The target here is PRTRC system protein C from Halieaceae, a family of marine bacteria; the sequence shown may be only one domain of the full protein. The binder is a nanobody of 125 residues. Residues in both chains are numbered straight along the sequences below, not by an antibody numbering scheme.

Target sequence: MAKQLQRVFVAGRLRIEDEHPRLDAEAAWKRMSSRYPHLRRAIVHDGTVRGGVLEIPLETPPAKTNG

Starting nanobody: QVQLVESGGGLVQAGGSLRLACIASGRGVGDLDVAWFRQAPGKEREFVAAIKLIHGSKYYGESVKGRFTISRDNAKNTVYLQMNRLKPEDTAVYFCAAGRASYKIGVEPEYFDFWGQGTQVTVSS

Co-folded model of the target and the binder:
Amino acid sequence: MAKQLQRVFVAGRLRIEDEHPRLDAEAAWKRMSSRYPHLRRAIVHDGTVRGGVLEIPLETPPAKTNG
Amino acid sequence: QVQLVESGGGLVQAGGSLRLACIASGRGVGDLDVAWFRQAPGKEREFVAAIKLIHGSKYYGESVKGRFTISRDNAKNTVYLQMNRLKPEDTAVYFCAAGRASYKIGVEPEYFDFWGQGTQVTVSS
């Protein structure tokens, strides 16, 4: 029987289970990001299948330097 | 009702690149999720990469992440697998597989209804 994988957003040590499996990862993260203000502008990368789940890396954009 | 034909396989030295193509024809070819699998002799078929139709989402097996890129040209009903920094352990028959578009994230061969005949990729050390 074919299995559907669960999607998990990953930022450093933080792992957040997806709450919107019918949306693409970027749209799903937008719906969830209000609860994680420091990750609101994170870049949502393509997924990697690891350990039986689909991991979606969140990358904080490079910091702008004043100067 | 859907036919898939792979091309682009061959012999390449370690560190090299190849680009595979999967061309779909038949009924409903615009309504497919497409994946690549591979099978080395004596091993089970392994998931490599997939591209979903509904959202355009892409996902990869752990062993190829960062080296392989899947893409789609809807005008040609063709899905590509760009394989960079190839290693001897990438040697396998590569299969294109497809299923009707859905929201589900499937990585097991049983998830996909349509299969190509496979193309051999051999990476020499």
């Amino acid at each position: 029987m074919a299995k559907q994988l669960q999607r998990v957003f990953v930022a450093g040590r933080l792992r957040i289970e997806d709450e919107h499996p019918r949306l693409d990862a970027e749209a799903a993260w937008k719906r969830m990001s209000s609860r994680y203000p420091h990750l609101r502008r994170a870049i949502v990368h393509d997924g990697t299948v690891r350990g039986g789940v689909l991991e979606i890396p969140l990358e904080t954009p490079p910091a702008k330097t004043n100067g | 009702q859907v036919q898939l034909v792979e091309s682009g396989g061959g012999l390449v030295q370690a560190g090299g690149s190849l680009r595979l193509a999967c061309i779909a024809s038949g009924r409903g070819v615009g309504d497919l999720d497409v994946a690549w699998f591979r099978q080395a002799p004596g091993k089970e078929r392994e998931f490599v990469a997939a591209i979903k139709l509904i959202h355009g989402s892409k996902y990869y097996g752990e062993s190829v992440k960062g080296r392989f890129t899947i893409s789609r040209d809807n005008a040609k009903n063709t899905v590509y697998l760009q394989m960079n920094r190839l290693k001897p352990e990438d040697t396998a028959v590569y299969f294109c597989a497809a299923g009707r578009a859905s929201y589900k994230i499937g990585v097991e061969p049983e998830y996909f209804d349509f299969w190509g005949q496979g193309t051999q990729v051999t990476v020499s050390s």

The site is a mixed surface. Its strands supply Arg7, Gly47, Thr48, Val49, Arg50, Leu54 and Ile56. Loops add Met1 to Leu5 near the start of the chain, along with Pro21, Arg22, Asp24 and Asp46, and Ala25 sits in a helix. So there are greasy patches (Leu5, Val49, Leu54, Ile56), several basic side chains (Lys3, Arg7, Arg22, Arg50) and two acidic ones (Asp24, Asp46).

The starting nanobody covers this with CDR2, CDR3 and some framework. Its Tyr59 lies against target Gly47 and Leu54, its Glu62 forms a salt bridge with target Arg50, and its Ile105 pairs backbone to backbone with target Leu5. All structures and outcomes below are computed, not measured: they are a prediction model's reading of the interface, and none of them comes from a lab experiment.

## Candidate 1: serine 57 to isoleucine

This CDR2 swap scores below the starting design, which stays the running best. Ser57 only grazes target Asp24 and Ala25. Ile57 is bigger, yet it makes just light contact with Arg7, Leu23, Asp24 and Ala25. A likely reason is polarity: a greasy side chain has little to offer the charged Arg7 and Asp24.

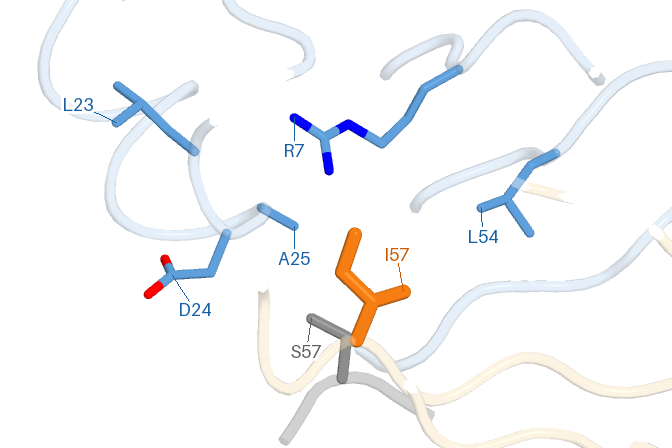
Serine 57 to isoleucine, with the old side chain in gray, the new one in orange, and target residues Arg7, Leu23, Asp24, Ala25 and Leu54 in blue. Dashes in these pictures mark polar contacts in a single prediction; some don't hold up in repeat predictions, and the text doesn't count them.

## Candidate 2: tyrosine 59 to serine

The swap at this CDR2 position underperforms the running best in silico, and it is not carried forward. Tyr59 rests on target Gly47 and Leu54. For Ser59 the model offers no placement it trusts, so there are no new contacts to read. The loss probably reflects size: serine is too small to replace the broad aromatic surface that tyrosine lays over Leu54.

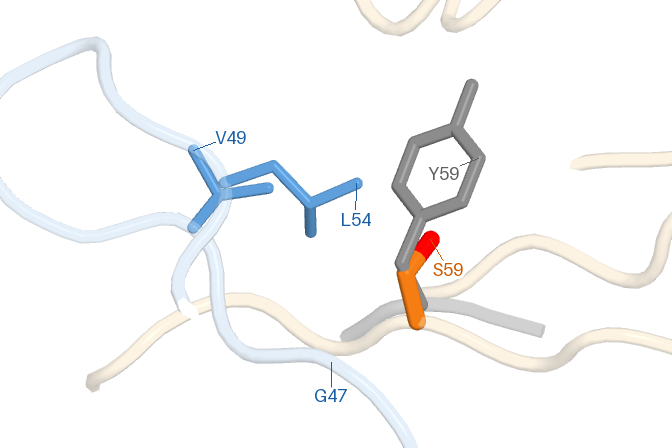
Tyrosine 59 to serine, shown with target residues Gly47, Val49 and Leu54.

## Candidate 3: histidine 55 to phenylalanine

Computed binding is essentially unchanged, so the running best stays put. In CDR2, His55 hydrogen-bonds to the backbone of target Arg22 and lies against Asp24. Phe55 gives up that hydrogen bond and sits against Leu23 and Asp24 instead. Elsewhere, the binder's Glu62 picks up a backbone pairing with target Val49. The likeliest reading is a trade, with a polar contact exchanged for a greasy one.

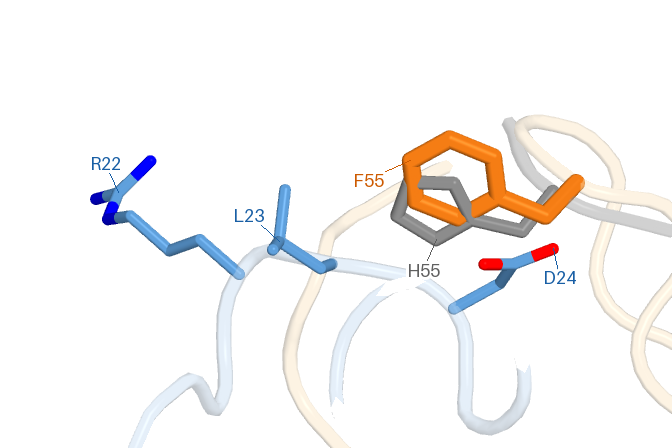
Histidine 55 to phenylalanine, beside target residues Arg22, Leu23 and Asp24.

## Candidate 4: serine 57 to glutamate

Back at position 57, this candidate ranks higher than the running best and replaces it. Where Ser57 had only slight contact with target Asp24 and Ala25, Glu57 forms a salt bridge with Arg7 and hydrogen-bonds to the backbone of Ala25. Opposite charges meeting is the natural explanation, and the earlier isoleucine at this position had no charge to bring.

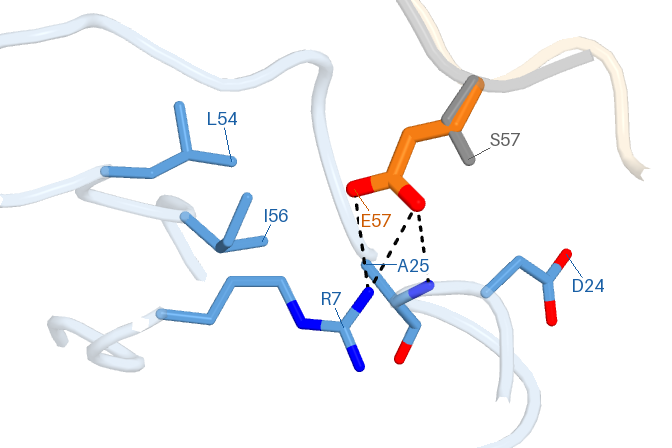
Serine 57 to glutamate, with target residues Arg7, Asp24, Ala25, Leu54 and Ile56 drawn.

## Candidate 5: glutamate 108 to isoleucine

This CDR3 swap is expected to reduce affinity, and the running best is kept. Glu108 hydrogen-bonds to the backbone of target Lys3. Ile108 cannot do that with its side chain and has only faint contact with Ala2. The neighboring Ile105 also loses its backbone pairing with target Leu5 in the model. The missing hydrogen bond is a plausible cause, though the loss at Ile105 may contribute.

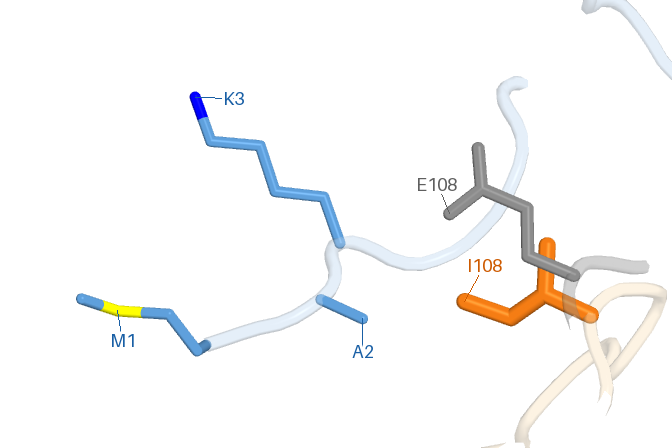
Glutamate 108 to isoleucine, near target residues Met1, Ala2 and Lys3.

## Candidate 6: valine 107 to threonine

The result is a tie: this candidate ranks level with the running best, which is retained. Val107, in CDR3, sits against target Leu5 and Val49, and Thr107 touches the same two residues. The two side chains are close in size, which probably explains why the model hardly distinguishes them, even though threonine is more polar.

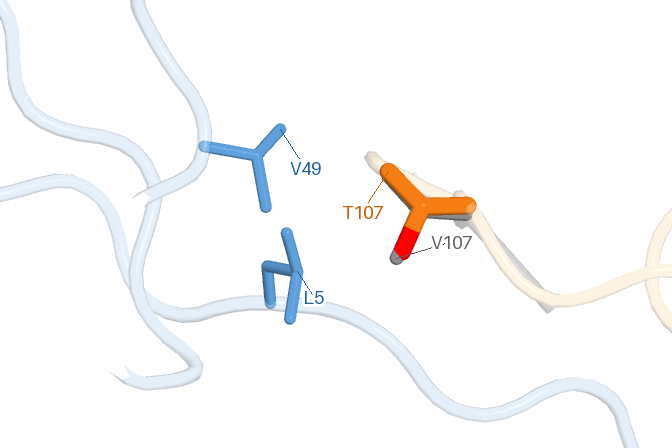
Valine 107 to threonine, with target residues Leu5 and Val49.

## Candidate 7: glutamate 57 to tyrosine, with tyrosine 59 to valine

Together these two CDR2 swaps score far below the running best and are dropped. Before them, Glu57 holds its salt bridge with target Arg7 and its hydrogen bond to the backbone of Ala25, while Tyr59 covers Gly47 and Leu54. Afterward, neither new side chain has a position the model is sure of. One swap removes a charge and the other an aromatic ring, but made as a pair they don't show which costs more.

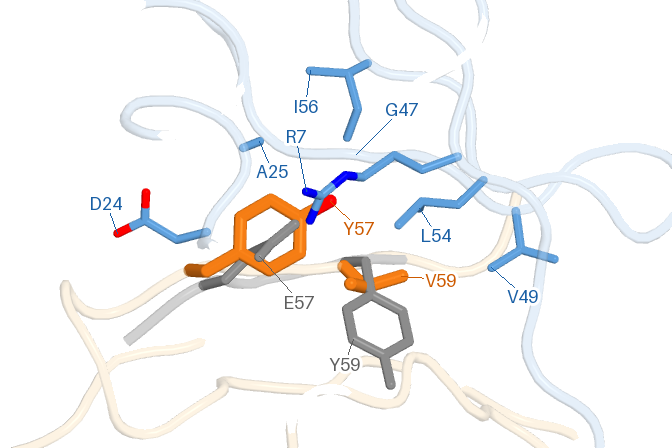
Glutamate 57 to tyrosine and tyrosine 59 to valine, with target residues Arg7, Asp24, Ala25, Gly47, Val49, Leu54 and Ile56.

## Candidate 8: valine 29 to serine

Computed binding goes up with this CDR1 swap, and the candidate becomes the running best. The contacts don't say why. Neither Val29 nor Ser29 has a lasting contact with the target, and the modelled interface actually loses some elsewhere: Ile105 no longer lies against target Arg7, and Tyr111 gives up its packing against Lys3 and its hydrogen bond to that residue's backbone. The gain is best treated as unexplained.

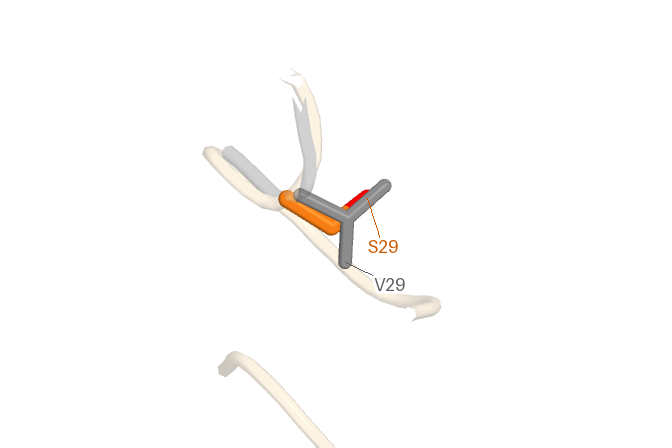
Valine 29 to serine, where no target residue is close enough to be drawn.

## Candidate 9: tyrosine 111 to aspartate

Near the end of CDR3, this swap ranks lower than the running best and goes no further. Tyr111 lies against target Ala2; Asp111 has no lasting contact with the target at all. Ile105 shifts too, exchanging its backbone pairing with Leu5 for contacts with Gln4, including a hydrogen bond from its own backbone. Aspartate is small and charged, so it probably can't replace the ring's contact with Ala2.

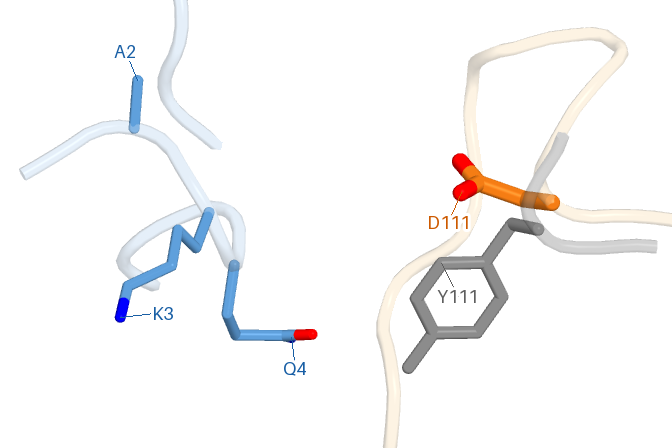
Tyrosine 111 to aspartate, next to target residues Ala2, Lys3 and Gln4.

## Candidate 10: glutamate 57 to serine

This swap restores the starting residue at position 57 within the newer background. It underperforms in silico, so the running best keeps its glutamate. Glu57 forms the salt bridge with target Arg7, lies against Asp24 and Ala25, and hydrogen-bonds to the backbone of Ala25. Ser57 retains only a light touch on Asp24. The shorter, uncharged side chain presumably cannot make up for the lost salt bridge.

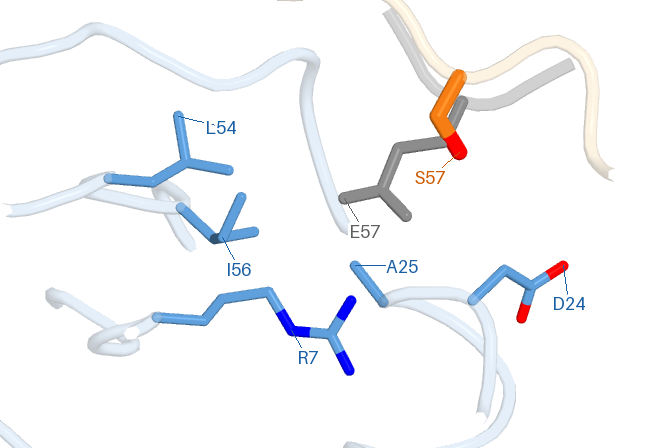
Glutamate 57 to serine, with target residues Arg7, Asp24, Ala25, Leu54 and Ile56.

## Candidate 11: glutamate 57 to serine, with lysine 104 to arginine

The same position 57 swap now comes with a second one in CDR3, and the pair scores below the running best, which stands. Ser57 again drops the salt bridge with target Arg7 and just brushes Asp24. Arg104 lies against Gln4, exactly as Lys104 did. Since the serine swap alone already ranks lower, it may account for the result; the arginine's own effect can't be separated out.

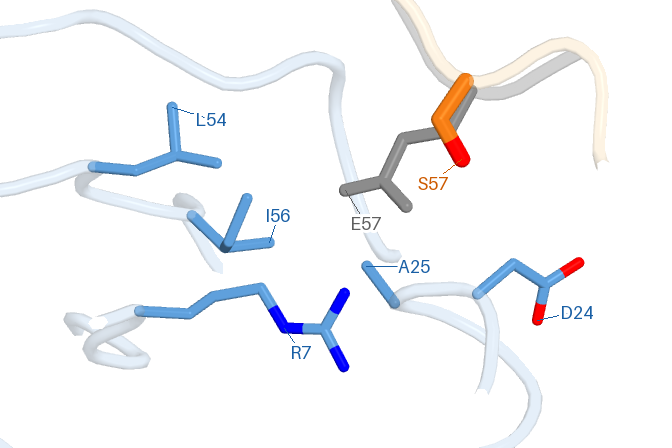
The glutamate 57 to serine part of this candidate, with target residues Arg7, Asp24, Ala25, Leu54 and Ile56.

## Candidate 12: tyrosine 103 to isoleucine

Predicted affinity falls with this CDR3 swap, and the running best is unchanged. Both Tyr103 and Ile103 lie against target Arg22, so the direct contact survives in name. Isoleucine lacks the flat aromatic face that can suit an arginine, which may be part of the cost. Farther off, Glu57 loses its packing on Asp24 and its hydrogen bond to the backbone of Ala25, while Ile105 gains contact with Arg7.

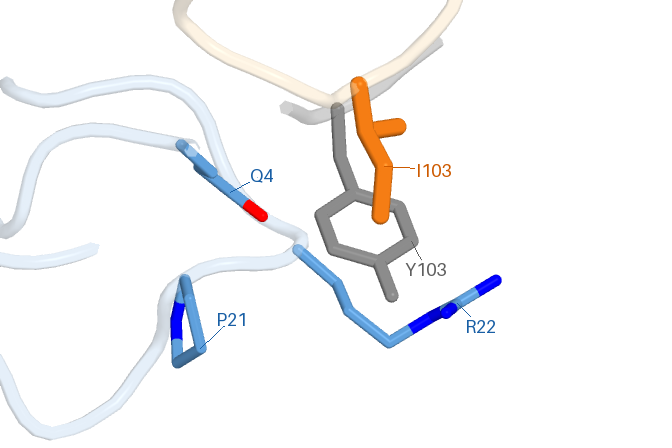
Tyrosine 103 to isoleucine, with target residues Gln4, Pro21 and Arg22.

## Candidate 13: isoleucine 54 to serine, with tyrosine 111 to phenylalanine

This pair outperforms the running best in silico and takes its place. Residue 54, in CDR2, has no lasting target contact before or after. At position 111, Tyr111 lies against target Ala2, whereas Phe111 reaches both Ala2 and Lys3. Glu57 loses its packing on Asp24. The wider contact of the phenylalanine ring may help, but the swaps arrive together, so neither can claim the gain.

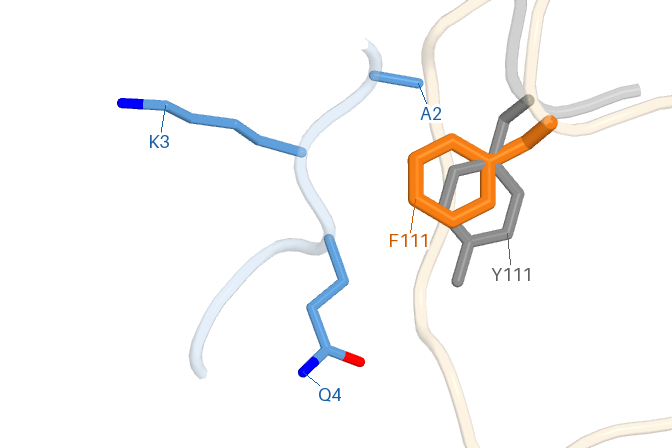
The tyrosine 111 to phenylalanine part of this candidate, with target residues Ala2, Lys3 and Gln4.

## Candidate 14: tyrosine 59 to leucine

Leucine at this CDR2 position scores below the running best, so Tyr59 stays. Leu59 still lies against target Leu54 but loses Gly47. Contacts gained elsewhere, Glu57 on Asp24 and Ile105 on Arg7, don't rescue the ranking. Leucine is greasy enough for Leu54; what it lacks is the ring's breadth, and that probably matters here.

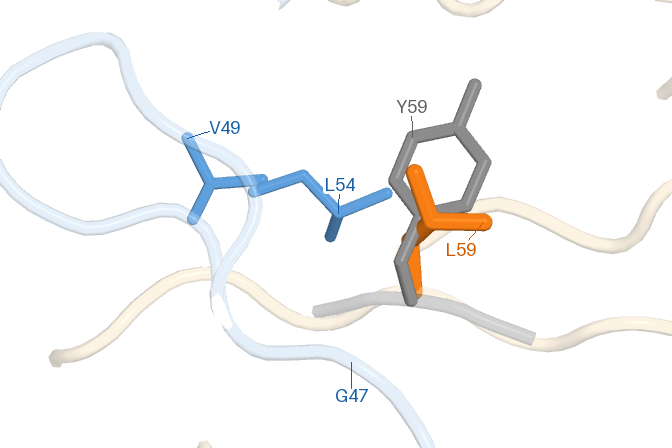
Tyrosine 59 to leucine, with target residues Gly47, Val49 and Leu54.

## Candidate 15: glycine 28 to threonine, with glycine 56 to asparagine

The model sees no real difference between this pair and the running best, which is kept. Position 28 is in CDR1 and position 56 in CDR2, and neither has a lasting target contact with the old residue or the new one. The only listed change is that Glu57 regains its packing on target Asp24. With both side chains off the interface, a flat result is unsurprising.

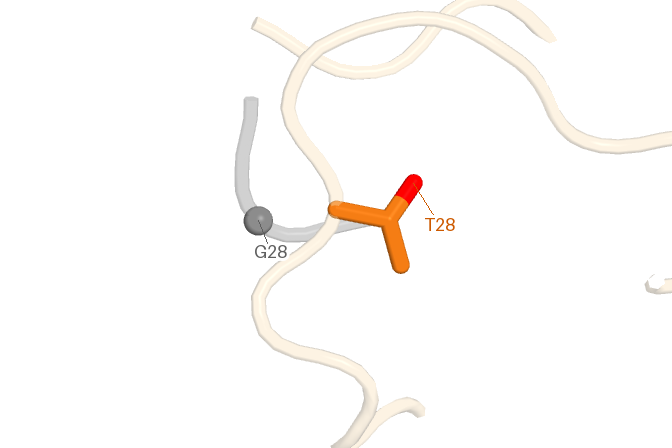
The glycine 28 to threonine part of this candidate, where no target residue is close enough to be drawn.

## Candidate 16: isoleucine 105 to glutamate

This CDR3 swap ranks far lower than the running best and is discarded. On paper it keeps a lot: Glu105 retains the backbone pairing with target Leu5, still touches Leu54, and adds a salt bridge with Arg7. What disappears is the side chain's packing on Leu5. The probable reason is that a charged group sits poorly between greasy neighbors, and the new salt bridge doesn't cover that cost.

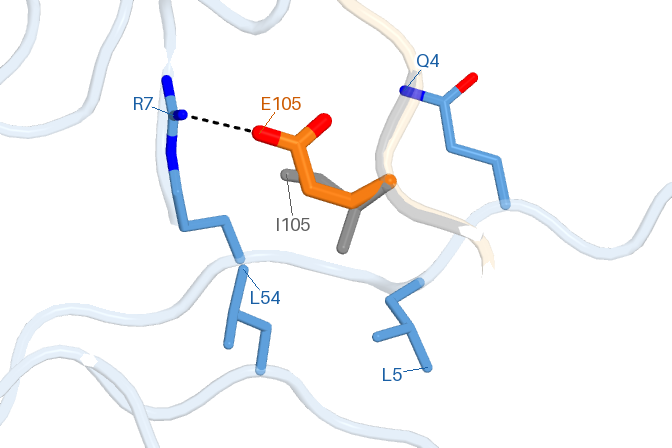
Isoleucine 105 to glutamate, with target residues Gln4, Leu5, Arg7 and Leu54.

## Candidate 17: phenylalanine 111 to arginine

Arginine at position 111 is expected to reduce affinity, and the running best holds. Phe111 lies against target Ala2 and Lys3; Arg111 keeps only Ala2. Lys104 also loses its contact with Gln4, although Ile105 gains a hydrogen bond from its backbone to that residue. Arginine has no aromatic ring, and neither did the aspartate that ranked lower here, so the missing ring is a reasonable suspect.

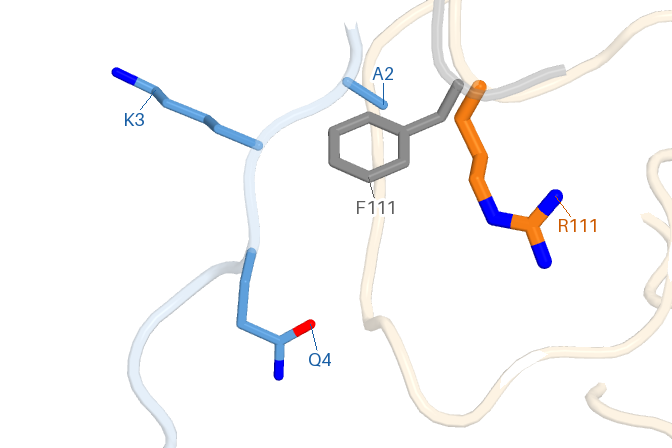
Phenylalanine 111 to arginine, with target residues Ala2, Lys3 and Gln4.

## Candidate 18: tyrosine 59 to lysine, with phenylalanine 111 to isoleucine

Computed binding drops sharply for this pair, and the running best survives. Tyr59 had covered target Gly47 and Leu54, and Phe111 had covered Ala2 and Lys3. The model can't settle on a position for either replacement. Both swaps remove an aromatic ring, which fits the earlier losses at these positions, but their separate shares of the damage are unknown.

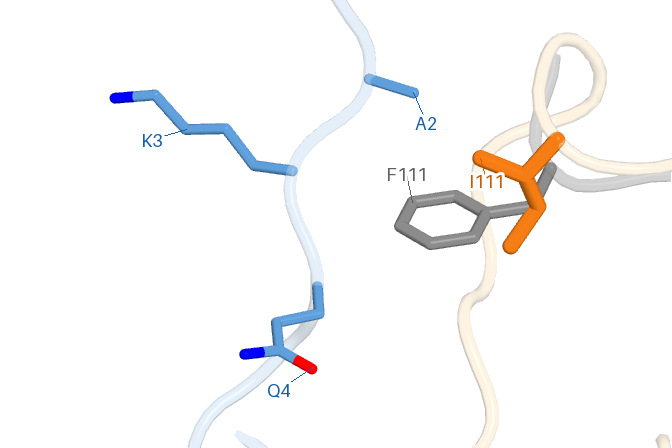
The phenylalanine 111 to isoleucine part of this candidate, laid onto the earlier design's pose, with target residues Ala2, Lys3 and Gln4.

## Where it ends up

The overall best is the design from candidate 13. It carries Ser29, Ser54, Glu57 and Phe111, and it scores far above the starting nanobody in silico.

Final nanobody: QVQLVESGGGLVQAGGSLRLACIASGRGSGDLDVAWFRQAPGKEREFVAAIKLSHGEKYYGESVKGRFTISRDNAKNTVYLQMNRLKPEDTAVYFCAAGRASYKIGVEPEFFDFWGQGTQVTVSS

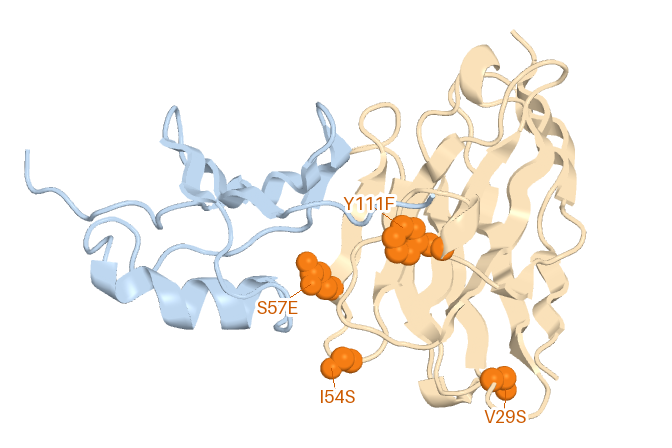
The whole final complex, with the target in pale blue, the binder in pale orange, and the side chains that differ from the start as orange spheres.

## What this target wants from a binder

The predictions favor a negative charge at binder position 57, where glutamate meets target Arg7. Serine and isoleucine both rank lower there, and tyrosine does so in a pair. Charge has to be in the right place, though: glutamate at 105 also reaches Arg7 and does far worse, so that spot, against Leu5 and Leu54, favors a greasy side chain.

Position 59 favors tyrosine over Gly47 and Leu54. Serine and leucine each lose out alone, while valine and lysine appear only in poor pairs. Position 111 favors an aromatic ring by Ala2 and Lys3. Aspartate and arginine rank lower, and isoleucine does so in a pair; phenylalanine looks at least as good as tyrosine, but its gain came alongside serine 54. Tyrosine at 103, against Arg22, is preferred to isoleucine, and glutamate at 108, hydrogen-bonded to the backbone of Lys3, is also preferred to isoleucine.

Some positions are more forgiving. Histidine or phenylalanine at 55 and valine or threonine at 107 come out about even, and so does the paired change at 28 and 56. Serine 29 helps for reasons the contacts don't show, so it is a result to note, not a rule to copy. By these predictions, the main things to avoid are losing the rings at 59 and 111, removing the charge at 57, and putting a charge at 105.